# Design review: an antibody Fv against an ABM domain-containing protein

A helical lysine, flanked by two aspartates, stands out at this site on an ABM domain-containing protein from Gammaproteobacteria. Around it lie hydrophobic side chains from helices, a strand and loops. The binder is an antibody Fv of 236 residues. All structures and binding outcomes here are computed and await experimental confirmation.

Target sequence: MSQNVVEIVKFKLAPGVSEQDFLPLNEAFQAFIAEQPGLLYRSLAKQPDNHGYIDVIYWQSMEDSKRTAEAFNNSAACMDFLALIDKDSVVMTHNMIIAQSACTG

Starting binder: VH: QVQLQQSGPRLVRPSQTLSLTCAISGDSVRSPLAIWSWIRQSPSRGLEWLGRTEATGRVRNDYAVSVKSRITVNPDTSRNQFTLQLNSVTPEDTALYYCARKLIELSEWRSLFQYWGQGTLVTVSS VL: QSALTQPASVSGSPGQSITISCTGTSSNIGGGNSVSWYQQHPDKAPKVLLYEAEPANSGVSSRFSGSKSGNTASLTISGLQAEDQADYHCSSRADSRTYVFGGGTKLTVL

Binder residues carry H: for the heavy chain or L: for the light chain, and target residues have no prefix. Numbering is sequential along each chain. Each step modifies the template, meaning the best design so far, and is compared with it.

In the starting model, H:W109 rests against L82, K87, V90 and M92 and hydrogen-bonds to the K87 backbone. H:E54 forms a salt bridge with K87, H:R52 forms one with D88, and H:P32 lies against M79 and L82.

## Step 1: S to T at position L:96

With T replacing S at L:96, the binder appears to match the template in predicted binding. This CDR-L3 serine only grazes D88, and threonine makes no lasting contact, so the extra methyl group probably has little to act on. The template stays.

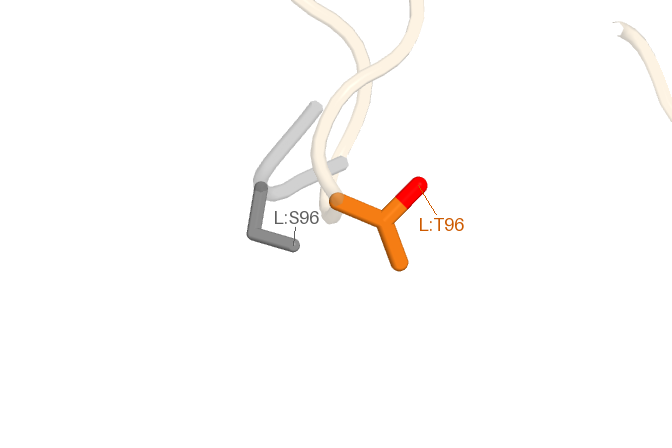
S to T at position L:96, with the old binder laid onto the new pose, the old side chain gray and the new orange; target residues, blue in other close-ups, are too distant to draw. Each close-up shows one of several predicted models, with close polar atoms joined by dashes; the discussion ignores those that don't recur across predictions.

## Step 2: W to F at position H:109, R to K at position L:93

Placing F at H:109 and K at L:93 leaves predicted binding about as it is, and neither is kept. In CDR-H3, phenylalanine retains the packing on L82, K87, V90 and M92 but has no ring NH to donate to the K87 backbone. In CDR-L3, lysine preserves arginine's hydrogen bond to the D88 backbone without its packing. A smaller aromatic ring seems adequate, at least in this pairing.

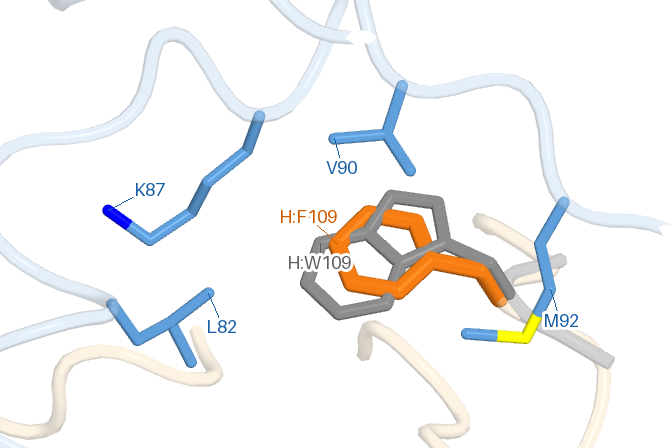
W to F at position H:109, with target residues L82, K87, V90 and M92.

## Step 3: L to S at position H:106, R to H at position L:93

Predicted affinity with S at H:106 and H at L:93 is essentially unaltered, so the template stands. The CDR-H3 leucine leans on F72, whereas serine hydrogen-bonds to N73. Histidine offers D88 a hydrogen bond in place of arginine's backbone bond and packing. H:L33 also settles against N73, and L:R97 against D88, so gains may offset losses.

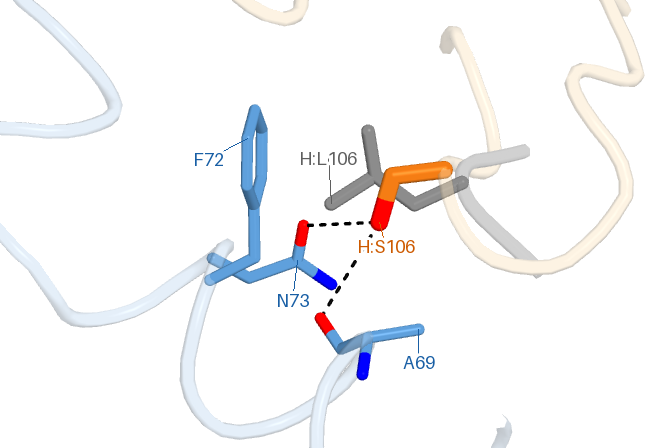
L to S at position H:106, with target residues A69, F72 and N73.

## Step 4: L to V at position H:33, L to F at position H:106

Following substitution to V at H:33 and F at H:106, the target is expected to be bound worse than by the template. Beforehand, H:L33 in CDR-H1 brushes N73 and L82 while H:L106 meets F72. The variant cannot be placed reliably, so its contacts are unknown. Phenylalanine may crowd the helix, or valine may fall short of it. Both are dropped.

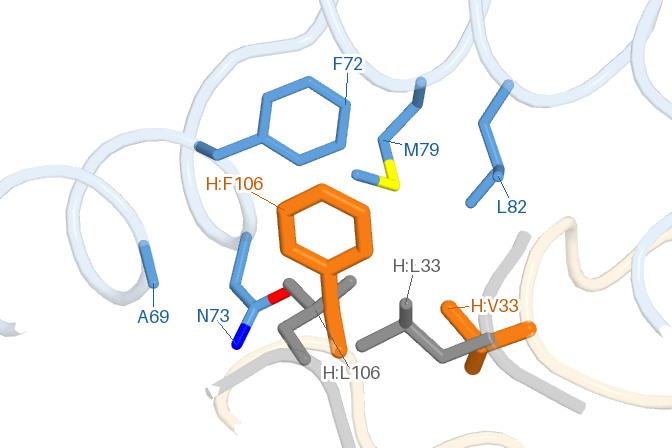
L to F at position H:106 and L to V at position H:33, with target residues A69, F72, N73, M79 and L82.

## Step 5: S to V at position L:96

The variant with V at L:96 roughly keeps its predicted affinity and is not adopted. A glancing contact with D88 gives way to an equally faint one with D86. Together with step 1, this suggests that the serine hydroxyl contributes little.

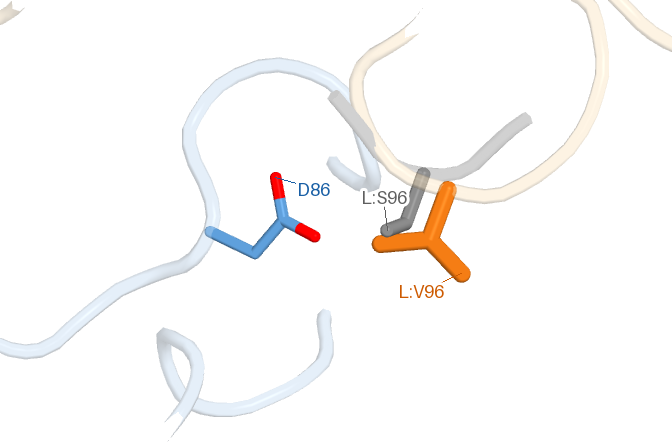
S to V at position L:96, with target residue D86.

## Step 6: E to W at position H:108, W to M at position H:109

With W at H:108 and M at H:109, the binder is predicted to fall far short of the template, which stays. H:E108 only skims M92, but H:W109 spans the patch formed by L82, K87, V90 and M92. No dependable pose emerges for the variant. Flexible methionine may replace a broad ring poorly, though the added bulk next door could also disturb CDR-H3.

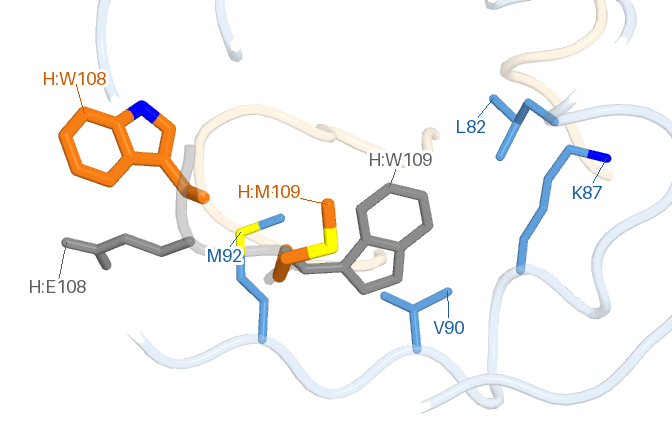
W to M at position H:109 and E to W at position H:108, with target residues L82, K87, V90 and M92.

## Step 7: L to V at position H:106, R to P at position L:93

Introducing V at H:106 and P at L:93 strengthens predicted binding, and this variant becomes the template. Valine keeps leucine's contact with F72 using a more compact side chain. Proline gives up arginine's hydrogen bond and packing at D88, while L:Y99 now lies against that aspartate. Either a better fit at F72 or a reshaped CDR-L3 could be responsible.

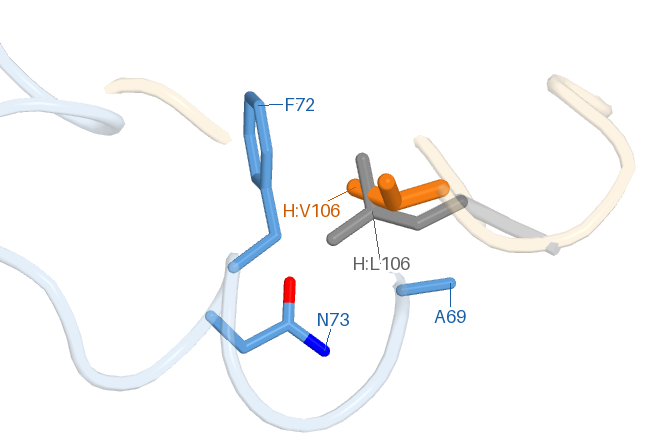
L to V at position H:106, with target residues A69, F72 and N73.

## Step 8: R to T at position H:58, K to H at position H:102

Predicted affinity with T at H:58 and H at H:102 is severely compromised, and the pair is discarded. In the template, H:R58 of CDR-H2 just reaches G16, and H:K102 of CDR-H3 just reaches D88. The variant's placement is uncertain, and such faint contacts do not explain so large a loss.

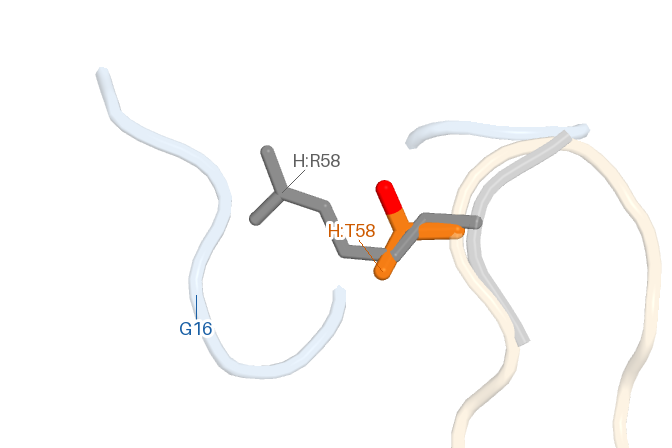
R to T at position H:58, with the variant laid onto the earlier design's pose beside target residue G16.

## Step 9: G to P at position H:57, P to K at position L:93

Following substitution to P at H:57 and K at L:93, the target is expected to be bound better than by the template. Both are carried forward. Neither old residue has a stable contact, whereas the CDR-H2 proline meets A14 and the lysine forms a salt bridge with D88. Proline may also stiffen its loop, but the two contributions cannot be separated.

Nearby, H:P32 gains A83, H:R60 shifts from A14 to P15, and H:E54 approaches the like-charged D88. H:I35 loses touch with K87, as does L:R97 with P15.

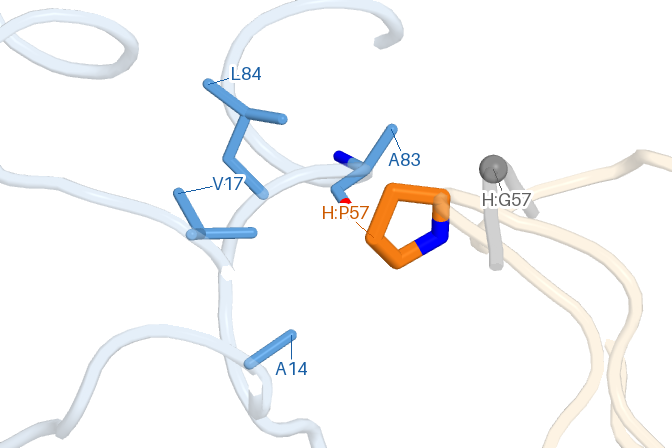
G to P at position H:57, with the old binder laid onto the new pose and target residues A14, V17, A83 and L84.

## Step 10: S to P at position H:107, W to F at position H:109

The variant with P at H:107 and F at H:109 loses much of its predicted affinity and is set aside. H:S107 lightly contacts A69, M92 and H94, near the patch that H:W109 covers. The variant yields no trustworthy pose. Since phenylalanine is tolerated in step 2, proline may be distorting CDR-H3, although the template has changed since then.

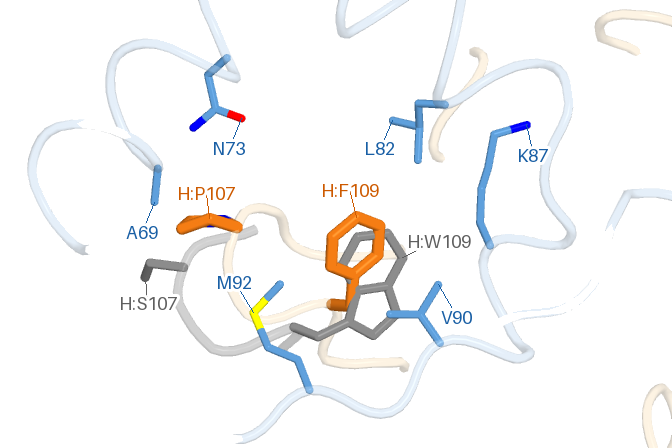
W to F at position H:109 and S to P at position H:107, with target residues A69, N73, L82, K87, V90 and M92.

## Step 11: R to S at position H:52

With S replacing R at H:52, the binder appears to underperform the template in the prediction. The CDR-H2 arginine forms a salt bridge with D88, while the short, neutral serine makes no persistent contact. Because this substitution comes alone, it is good evidence that the charge pair matters. Arginine stays.

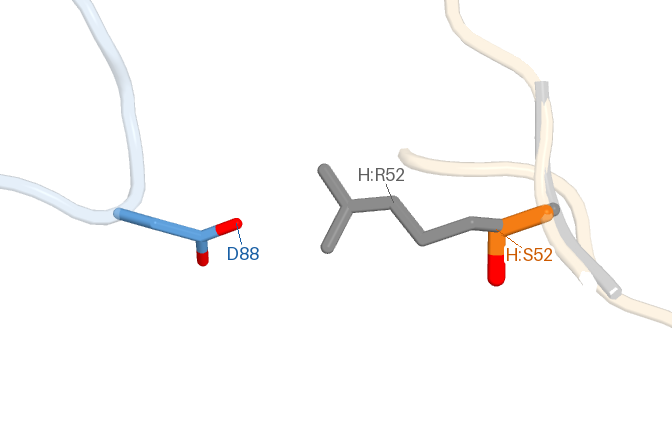
R to S at position H:52, with target residue D88.

## Step 12: S to M at position H:111

Changing S to M at H:111 strengthens predicted binding, and methionine joins the template. The CDR-H3 serine has no regular partner on the target, whereas methionine just reaches K87 and D88. The longer side chain may fill spare space or support its loop, but these light contacts explain the gain only in part.

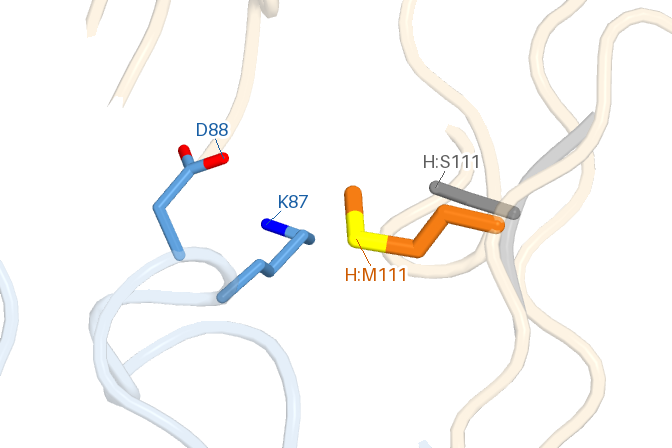
S to M at position H:111, with target residues K87 and D88.

## Step 13: K to L at position H:102, Q to D at position H:114

Predicted affinity with L at H:102 and D at H:114 is improved, and both enter the template. Neither position steadily touches the target before or after, so contacts do not explain the result. The two sit at opposite ends of CDR-H3 and together lower the net charge, which could act through loop shape or longer-range electrostatics.

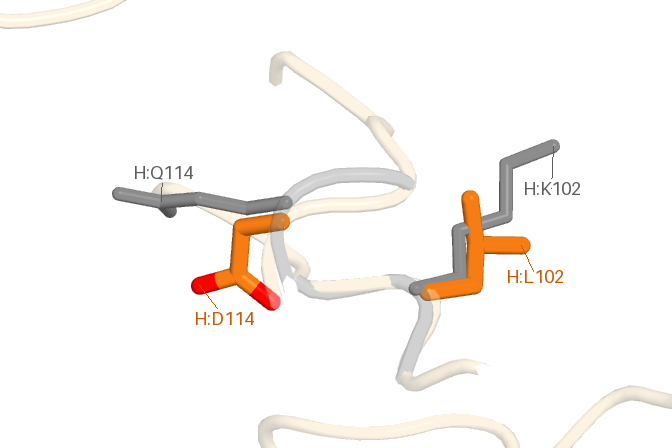
K to L at position H:102 and Q to D at position H:114, with no target residue near enough to draw.

## Step 14: P to W at position H:32, W to L at position H:109

Following substitution to W at H:32 and L at H:109, the target is expected to be bound far worse than by the template, which is retained. The CDR-H1 proline covers M79, L82 and A83. Tryptophan there covers L82, A83 and K87 and adds hydrogen bonds with L82 and K87. Leucine at H:109 keeps V90 and M92 but lets go of L82 and K87, including the backbone bond.

H:L33 also leaves N73 and L82, and H:R58 loses its bond to the P15 backbone. The new CDR-H1 contacts apparently fail to repay these losses.

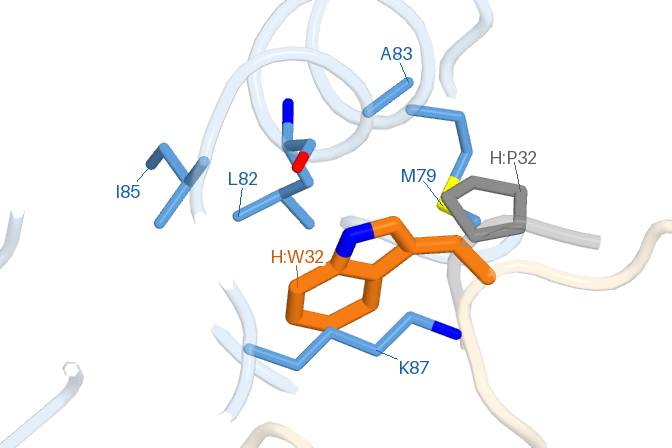
P to W at position H:32, with target residues M79, L82, A83, I85 and K87.

## Step 15: E to A at position H:54, W to Q at position H:109

The variant with A at H:54 and Q at H:109 suffers a large loss of predicted affinity and is not kept. Alanine makes no contact and removes a negative charge near D88, which might be expected to help. Glutamine, however, holds only M92, through packing and a backbone hydrogen bond, and abandons L82, K87 and V90. Other contacts rearrange, with H:T56 leaving A83 and H:V59 replacing H:P57 at A14. Loss of the aromatic ring is the likelier cause, though it is not isolated.

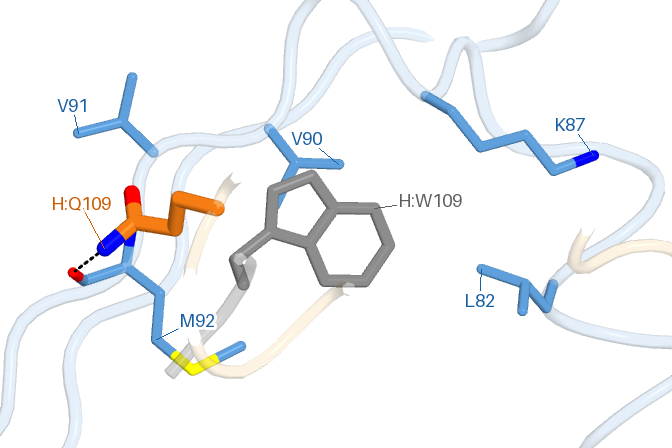
W to Q at position H:109, with target residues L82, K87, V90, V91 and M92.

## Step 16: L to H at position H:33, S to N at position L:96

With H at H:33 and N at L:96, the binder appears to match the template in computed binding, and neither is adopted. Leucine lies against N73, M79 and L82, whereas histidine merely brushes L82. Asparagine, like serine, hardly reaches D88. A new salt bridge between H:E54 and K87 may compensate for the lost packing.

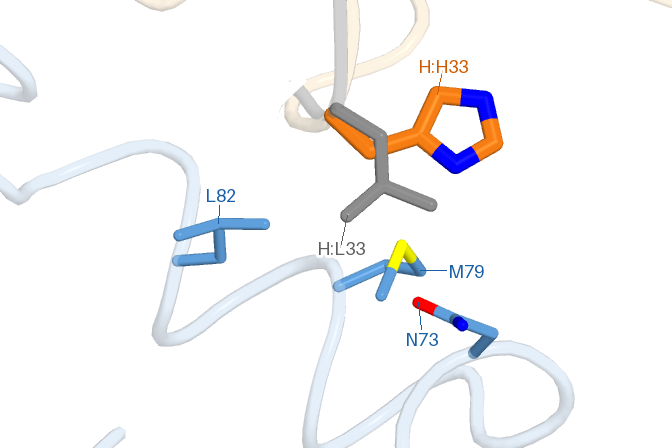
L to H at position H:33, with target residues N73, M79 and L82.

## Step 17: L to Y at position H:33, R to Y at position H:52

Placing Y at both H:33 and H:52 weakens predicted binding, so the template stands. H:Y33 keeps leucine's partners and adds F72, with a hydrogen bond to its backbone. H:Y52 loses the D88 salt bridge and finds no replacement, and H:V106 slips off A69. In line with step 11, losing arginine probably outweighs any benefit at H:33.

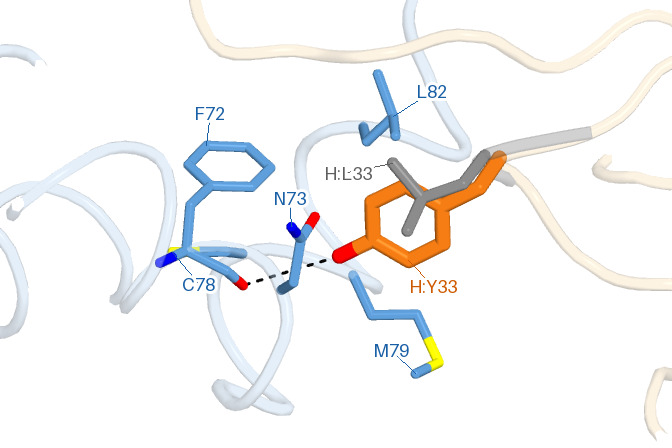
L to Y at position H:33, with target residues F72, N73, C78, M79 and L82.

## The resulting design

The best design is the template from step 13, predicted to bind far better than the start and modelled with a confident interface. It carries H:P57, H:L102, H:V106, H:M111, H:D114 and L:K93.

Final binder: VH: QVQLQQSGPRLVRPSQTLSLTCAISGDSVRSPLAIWSWIRQSPSRGLEWLGRTEATPRVRNDYAVSVKSRITVNPDTSRNQFTLQLNSVTPEDTALYYCARLLIEVSEWRMLFDYWGQGTLVTVSS VL: QSALTQPASVSGSPGQSITISCTGTSSNIGGGNSVSWYQQHPDKAPKVLLYEAEPANSGVSSRFSGSKSGNTASLTISGLQAEDQADYHCSSKADSRTYVFGGGTKLTVL

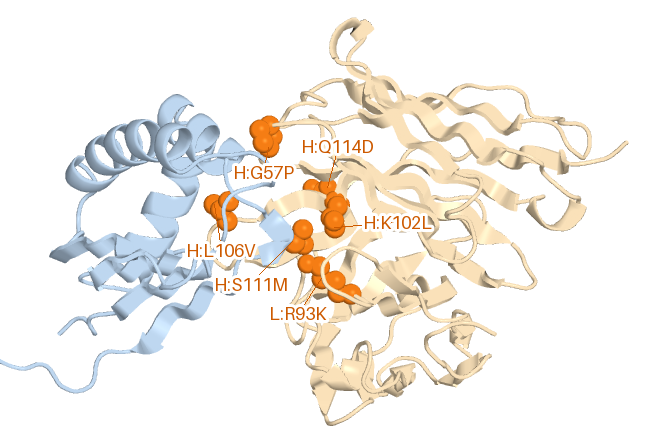
The whole final complex, with the target pale blue, the binder pale orange and side chains that differ from the start as orange spheres.

## What this target wants from a binder

The predictions favor an aromatic ring at H:109, covering L82, K87, V90 and M92. Tryptophan also bonds to the K87 backbone, and phenylalanine is tolerated in one pairing. They also favor positive charge at D88, most clearly from H:R52. L:K93 adds a salt bridge there, though its position accepts varied side chains.

Around this core, the favored design uses compact nonpolar residues: H:P32 on M79, L82 and A83, H:V106 on A69 and F72, and H:P57 on A14. None of these is tested alone. Methionine at H:111 improves predicted binding by itself, while H:L102 and H:D114 do so as a pair, without steady target contact. L:96 tolerates each small side chain tried.

The predictions argue against removing H:R52 or putting a nonaromatic residue at H:109, although the latter evidence comes entirely from paired substitutions. With the same caveat, they disfavor proline at H:107, phenylalanine at H:106, and threonine at H:58 combined with histidine at H:102.